Binding an exposed β-strand poses two chemical problems at once: its backbone needs hydrogen-bond partners to replace water, and the mix of greasy and charged side chains around it needs compatible neighbours. That was the situation on this bacterial RusA family crossover junction endodeoxyribonuclease, against which variants of an 84-residue minibinder were compared. All structures and binding effects here were computed, and it would take experiments to confirm them.

Target sequence: MVSFVVHGEPVPQPRPRVSTVGGFARAYVPKDHPVHAYRQAVQLAAAGAGLRHVTTSVQVVIGCVFARPKSHFAKRGLKATAPQLPRPDVDNLAKAVLDALGGFFDDTLVEGLTVAKCYGEPARTEVTIECTS

Starting binder: MRKYRILGHKAFPRENIVELLLEDEEGDRMEMLFDFSRRKYLRLLRAVEEGVEFKLRRANLHFLFRDGFVYIETSAERARRLAQ

Predicted complex (target, then binder):
Amino acid sequence: MVSFVVHGEPVPQPRPRVSTVGGFARAYVPKDHPVHAYRQAVQLAAAGAGLRHVTTSVQVVIGCVFARPKSHFAKRGLKATAPQLPRPDVDNLAKAVLDALGGFFDDTLVEGLTVAKCYGEPARTEVTIECTS
Amino acid sequence: MRKYRILGHKAFPRENIVELLLEDEEGDRMEMLFDFSRRKYLRLLRAVEEGVEFKLRRANLHFLFRDGFVYIETSAERARRLAQ
Repeated sequence: MVSFVVHGEPVPQPRPRVSTVGGFARAYVPKDHPVHAYRQAVQLAAAGAGLRHVTTSVQVVIGCVFARPKSHFAKRGLKATAPQLPRPDVDNLAKAVLDALGGFFDDTLVEGLTVAKCYGEPARTEVTIECTS
Repeated sequence: MRKYRILGHKAFPRENIVELLLEDEEGDRMEMLFDFSRRKYLRLLRAVEEGVEFKLRRANLHFLFRDGFVYIETSAERARRLAQ
């Protein structure tokens, strides 16, 4: 069982843009998108925690914690209009993390996935991976 | 154990996915997605919709679904609790 923390705000997998360069439509993510740095941080944290290439089935737990921006607060505390949950969809948060971990295991090996999102401090992503065989 | 009220859910039967909207005792919310085998998907739905008890372990997390709540603890927290 390997657990690690990625510091900083979680970044969801974006919808790819479509281009027709060379008369062929293809999907891409802009090279300056923050998901690239986030994926690298996930990969580095996983490697630093001792995650190795895995060919057995895995269980994966992902916890995504978002810090509330100051704009959510008034003098009396949290605004009544402030969002109750972080806006990124949990499935897109999971996709970004699993894509970053693709060098360690194929997504088809994930026999169970749990991913959560919430507000809290500090902004971070917590990941736990258990090999099940 | 951390106690969360289940405020709502979404089920995706073709994918065996359930999303839960959870609220702790302080009113703070969390959204949680589970993907499952078909059997565990159906058991979670019964727990959420009918109140049937369901225990689940996923890696280091232990879940107890009961009476419109989910109770969550880590394996380390569980071991400390049981050693007393």

In the starting model, the binder's third strand paired with the target, with binder Glu31, Leu33 and Asp35 making backbone hydrogen bonds to target Lys117, Val115 and Leu113, respectively. Each step made one substitution in the incumbent, the best design up to that point, and was judged against it.

The first step, E31R, sharply decreased predicted affinity. Besides pairing with target Lys117, binder Glu31 had rested against that residue and target Leu85 and Val90. With arginine, the binder could not be placed reliably. A positive charge beside the lysine may have been unfavourable, as may the extra bulk.

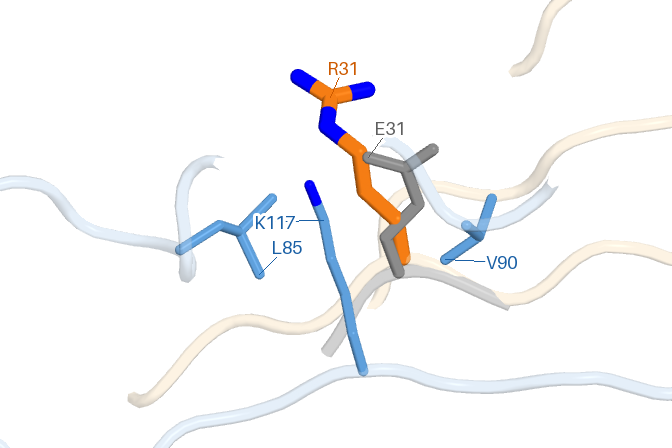
E31R is overlaid on the earlier pose, with the old side chain in gray, the new one in orange, and target Leu85, Val90 and Lys117 in blue. In every panel, a dashed line is a polar contact in that particular model; the text goes by what most predictions agree on, which may be fewer bonds.

E31W, at the same position, was also expected to reduce affinity greatly, and gave no trustworthy complex. Tryptophan is neutral, so charge repulsion could not account for both results. Both replacements were larger and removed the carboxylate, suggesting that glutamate's size, its charge or both suited the surface around target Lys117.

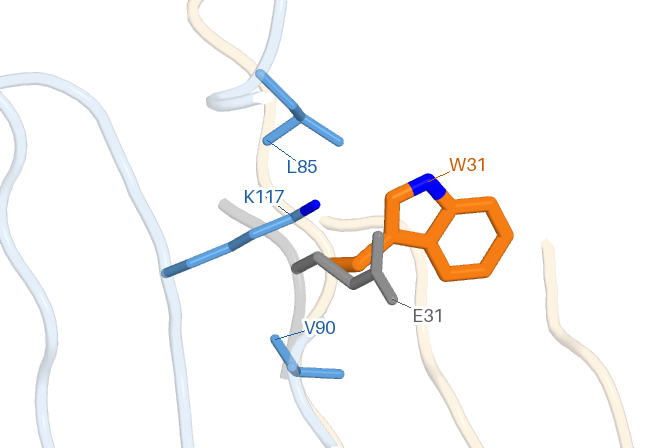
E31W is superimposed on the earlier pose beside target Leu85, Val90 and Lys117.

With R58T, in the binder's fourth strand, predicted affinity fell steeply. Binder Arg58 had hydrogen-bonded to target Gln59, Thr114 and the Leu113 backbone while lying against Val61 and Gly112. Threonine is probably too short to span those partners, but without a dependable pose the cause remained uncertain.

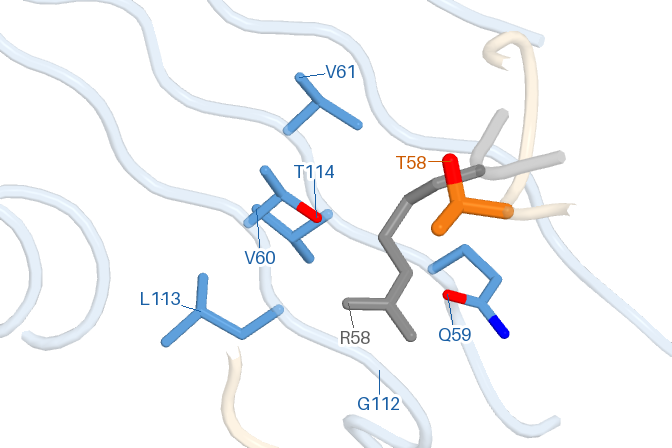
R58T is shown with target Gln59, Val61, Gly112, Leu113 and Thr114.

L33Q, in the middle of the third strand, brought a large decrease in predicted affinity. Binder Leu33 had nestled against target Val90, Asp91 and Val115, whereas the variant had no well-defined binding mode. Glutamine can make the same backbone bonds, so the likelier problem was a polar amide where hydrocarbon had covered the valines.

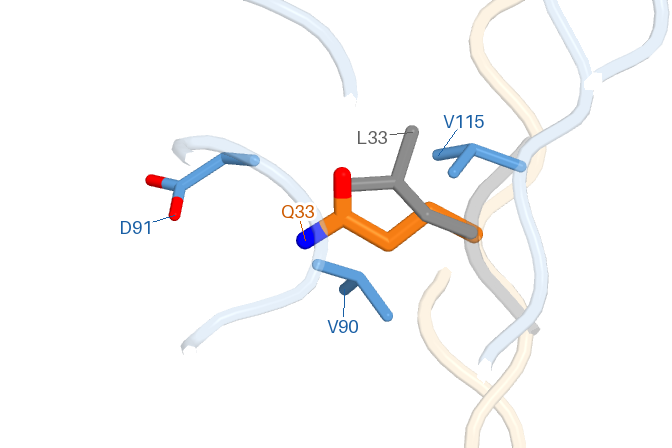
L33Q is laid onto the earlier pose among target Val90, Asp91 and Val115.

R58V was expected to enhance affinity greatly, and the variant became the incumbent. Binder Val58 gave up arginine's hydrogen bonds and sat against target Val61 and Thr114, while binder Met32 lost its contact with Thr114. A compact side chain may have been cheaper to accommodate than a long, charged one. Yet threonine has almost valine's shape and had fared very badly, a gap the contacts did not explain.

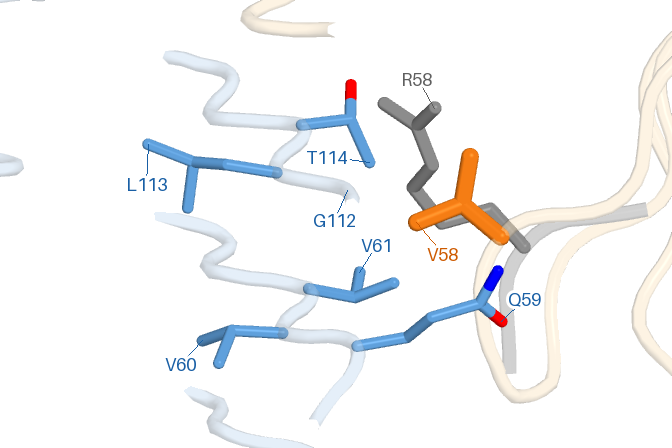
R58V appears with target Gln59, Val61, Gly112, Leu113 and Thr114.

Next came A59Q, in the adjoining binder loop, and predicted affinity dropped far below the incumbent's. Binder Ala59 had touched target Gln59 and hydrogen-bonded to it through its own backbone. No reliable pose emerged for the variant, perhaps because such a close approach left little room for a longer side chain.

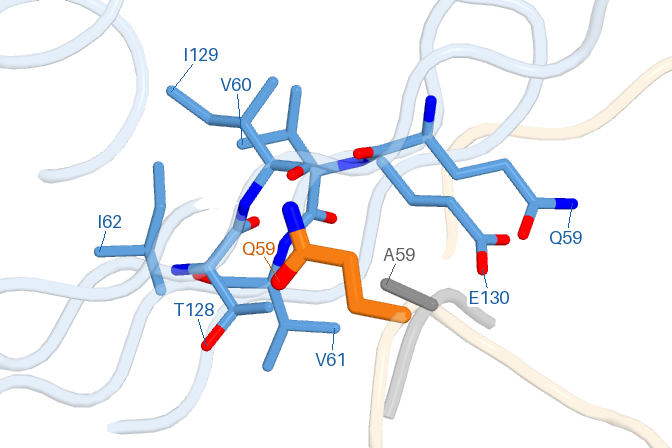
A59Q is overlaid on the earlier pose near target Gln59, Val61, Thr128 and Glu130.

M30F, back on the third strand, strongly decreased predicted affinity. Binder Met30 had lain across target Ala116 and Cys118, and with phenylalanine the docking became uncertain. Both residues are hydrophobic, which pointed to shape: methionine can bend along a surface that a rigid ring may not fit.

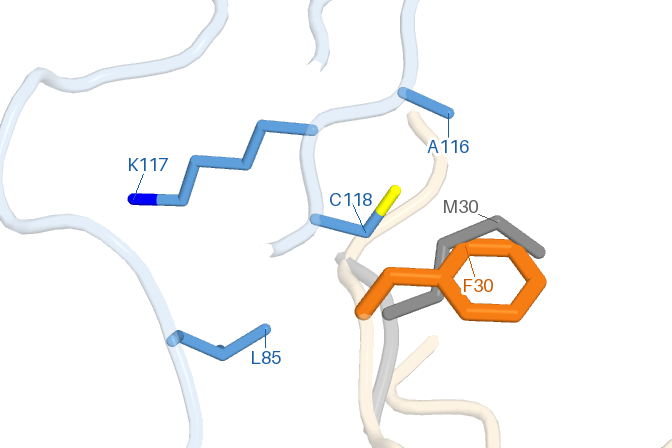
M30F is drawn with target Leu85, Ala116, Lys117 and Cys118.

In the binder's first helix, K40H was expected to reduce affinity substantially. Binder Lys40 had only grazed target Gln59, yet the histidine variant could not be positioned with confidence. So marginal a contact offered little explanation for so large an effect.

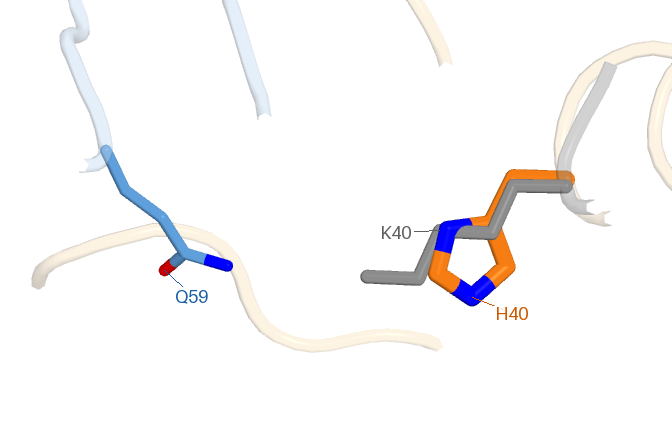
K40H is superimposed on the earlier pose next to target Gln59.

K40Q likewise caused a steep fall in predicted affinity and left the complex unresolved. Glutamine and histidine are both shorter than lysine and largely or wholly uncharged. The charge or reach of binder Lys40 may therefore have mattered in a way its glancing contact did not reveal.

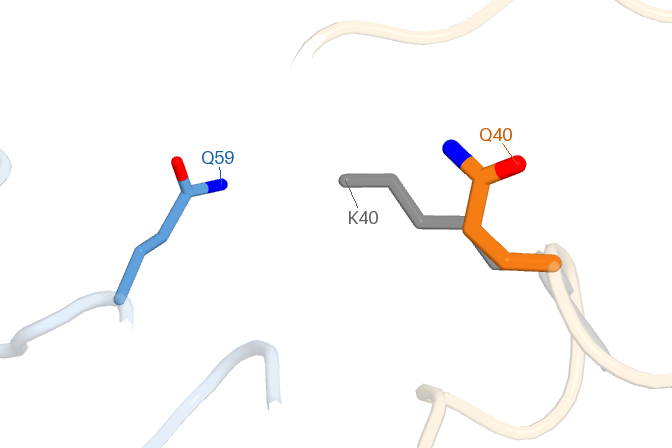
K40Q is laid onto the earlier pose alongside target Gln59.

Predicted affinity also decreased heavily with A59V. The fit of binder Ala59 against target Gln59 again gave way to an uncertain pose. Since a polar and a hydrophobic replacement had fared alike, limited space or a sensitive loop conformation seemed a better explanation than polarity.

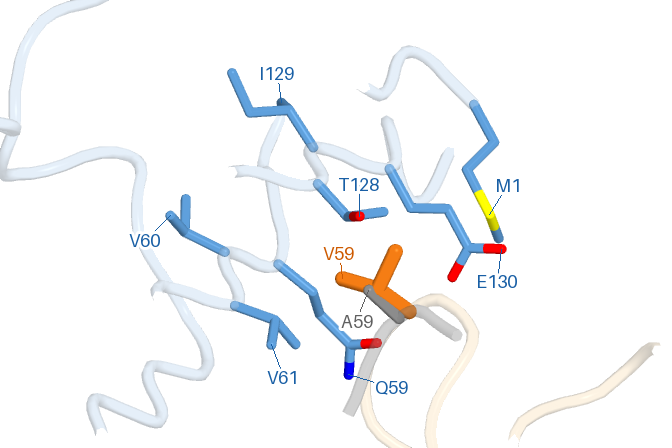
A59V is overlaid on the earlier pose with target Met1, Gln59, Val61, Thr128 and Glu130.

D35R, at the end of the third strand, increased predicted affinity and was carried forward alongside R58V. Binder Arg35 kept aspartate's backbone bond and packing with target Leu113 and added a salt bridge to target Asp107. Elsewhere, binder Glu19 came against target Val90, and binder Met32 regained target Thr114. The benefit could have come from the new ion pair or from removing a negative charge near Asp107.

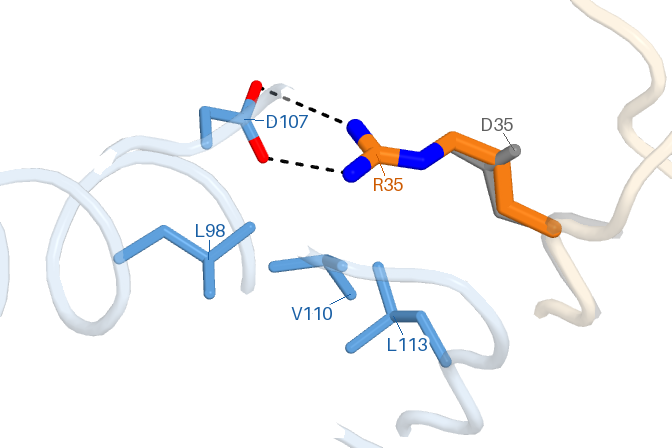
D35R is shown with target Leu98, Asp107, Val110 and Leu113.

F36V, in the following loop, left predicted affinity about the same, so the incumbent stayed. Binder Phe36 had leaned on target Gly112, whereas valine merely brushed target Glu111. Binder Val58 picked up a contact with Gly112, and binder Met32 lost target Thr114. The aromatic ring apparently contributed little that could not be made up elsewhere.

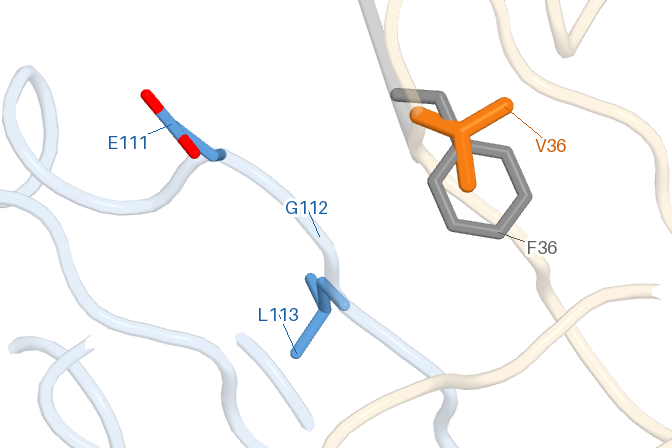
F36V appears beside target Glu111, Gly112 and Leu113.

R35Q made no appreciable difference to predicted affinity and was not retained. Binder Gln35 preserved the backbone bond and packing with target Leu113 but had no salt bridge to target Asp107. This suggested that D35R had helped mainly by removing aspartate, which could repel Asp107 and is also a poor strand former.

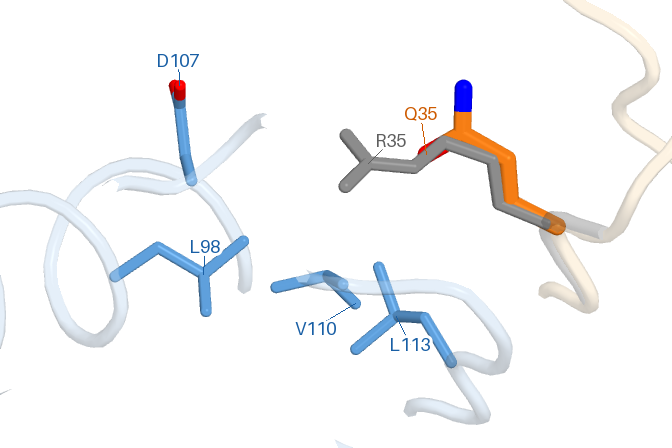
R35Q is drawn among target Leu98, Asp107, Val110 and Leu113.

With F36H, expected affinity was essentially unchanged, and phenylalanine remained. Histidine covered target Gly112 as the original ring had, although binder Met32 slipped off target Thr114. Together with the valine result, this implied that binder position 36 tolerated changes in both size and polarity.

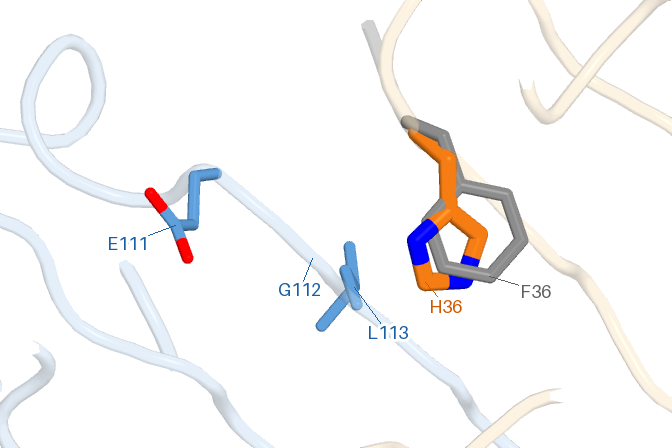
F36H is shown next to target Glu111, Gly112 and Leu113.

V58S came out level with the incumbent in predicted affinity and did not replace it. Binder Val58 had by then been in contact with target Val61, Leu113 and Thr114, and serine traded that packing for a hydrogen bond to Thr114. Binder Met32 and Leu33 lost their interactions with that threonine, and binder Ala59 lost its backbone bond to target Gln59. The new bond may have compensated, so hydrophobicity did not appear essential here. Why serine was tolerated when threonine was not remained unclear, though only serine was tested with Arg35 in the binder.

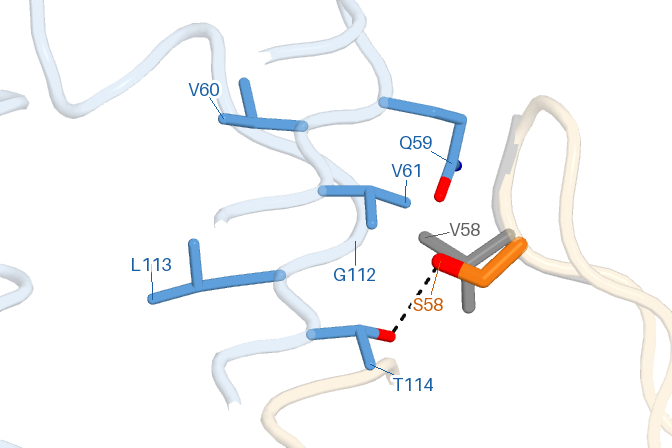
V58S appears with target Gln59, Val61, Leu113 and Thr114.

E19L, in the binder's second strand, had little effect on predicted affinity and was set aside. Binder Glu19 had touched target Val90 while sitting near the like charge of target Asp91. Leucine removed that mismatch but scarcely reached Val90, and binder Glu31 and Leu33 lost their packing against target Val90 and Val115, respectively. Electrostatic relief and looser packing may have cancelled out.

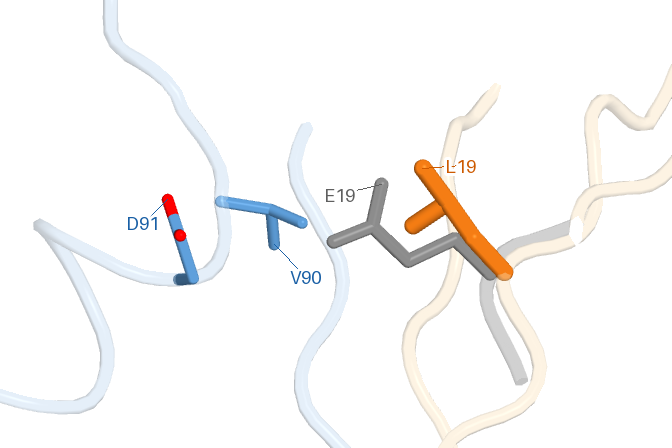
E19L is drawn beside target Val90 and Asp91.

After R57N, in the fourth strand, predicted affinity held roughly steady, leaving the incumbent in place. Binder Arg57 had formed a salt bridge with target Glu130, while asparagine made no lasting contact. Binder Glu19 and Glu31 also drew away from target Val90, and binder Met32 from target Thr114. The ion pair seemed to be worth little, as is common when water competes for both charges.

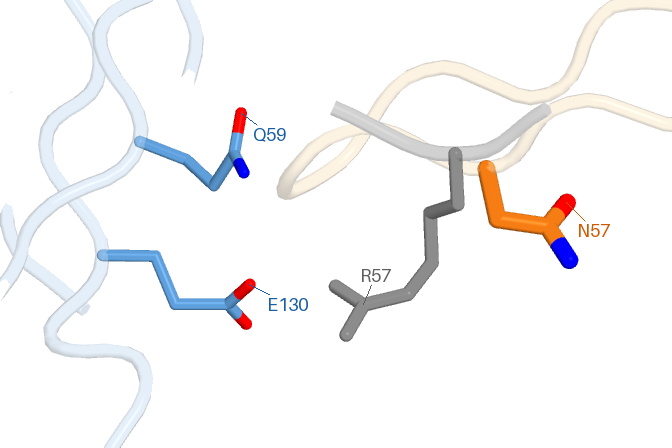
R57N is shown with target Gln59 and Glu130.

The best design overall carried D35R and R58V. It had a confidently modelled interface and a predicted affinity far above that of the starting binder.

Final binder: MRKYRILGHKAFPRENIVELLLEDEEGDRMEMLFRFSRRKYLRLLRAVEEGVEFKLRVANLHFLFRDGFVYIETSAERARRLAQ

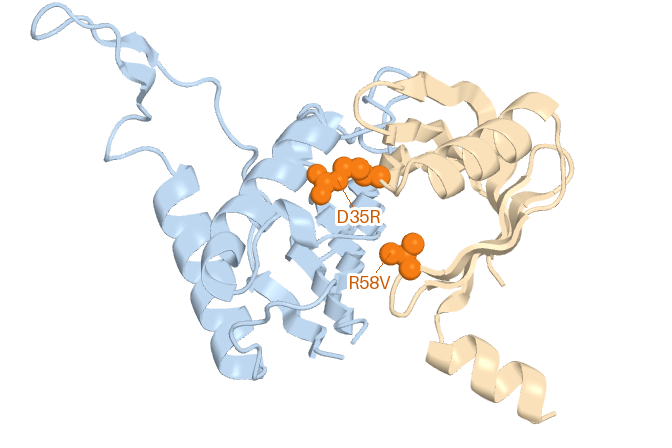
The whole final complex is shown with the target in pale blue, the binder in pale orange, and the side chains from D35R and R58V as orange spheres.

For this target, the predictions favoured a binder strand paired with target Leu113, Val115 and Lys117, carrying flexible Met30, acidic Glu31 and hydrophobic Leu33. In the final model, binder Glu31 also formed a salt bridge with target Lys117. At binder position 35, arginine or glutamine was preferred to an acid near target Asp107. At binder position 58, valine gave the largest predicted gain and serine could stand in for it, while small Ala59 and the helix's Lys40 were best left alone.

The predictions disfavoured phenylalanine at binder position 30, bulky replacements at 31, a polar amide at 33, histidine or glutamine at 40, arginine or threonine at 58, and larger side chains at 59. Binder positions 19, 36 and 57 tolerated the substitutions tried, and the salt bridges to target Asp107 and Glu130 could each be given up at little predicted cost.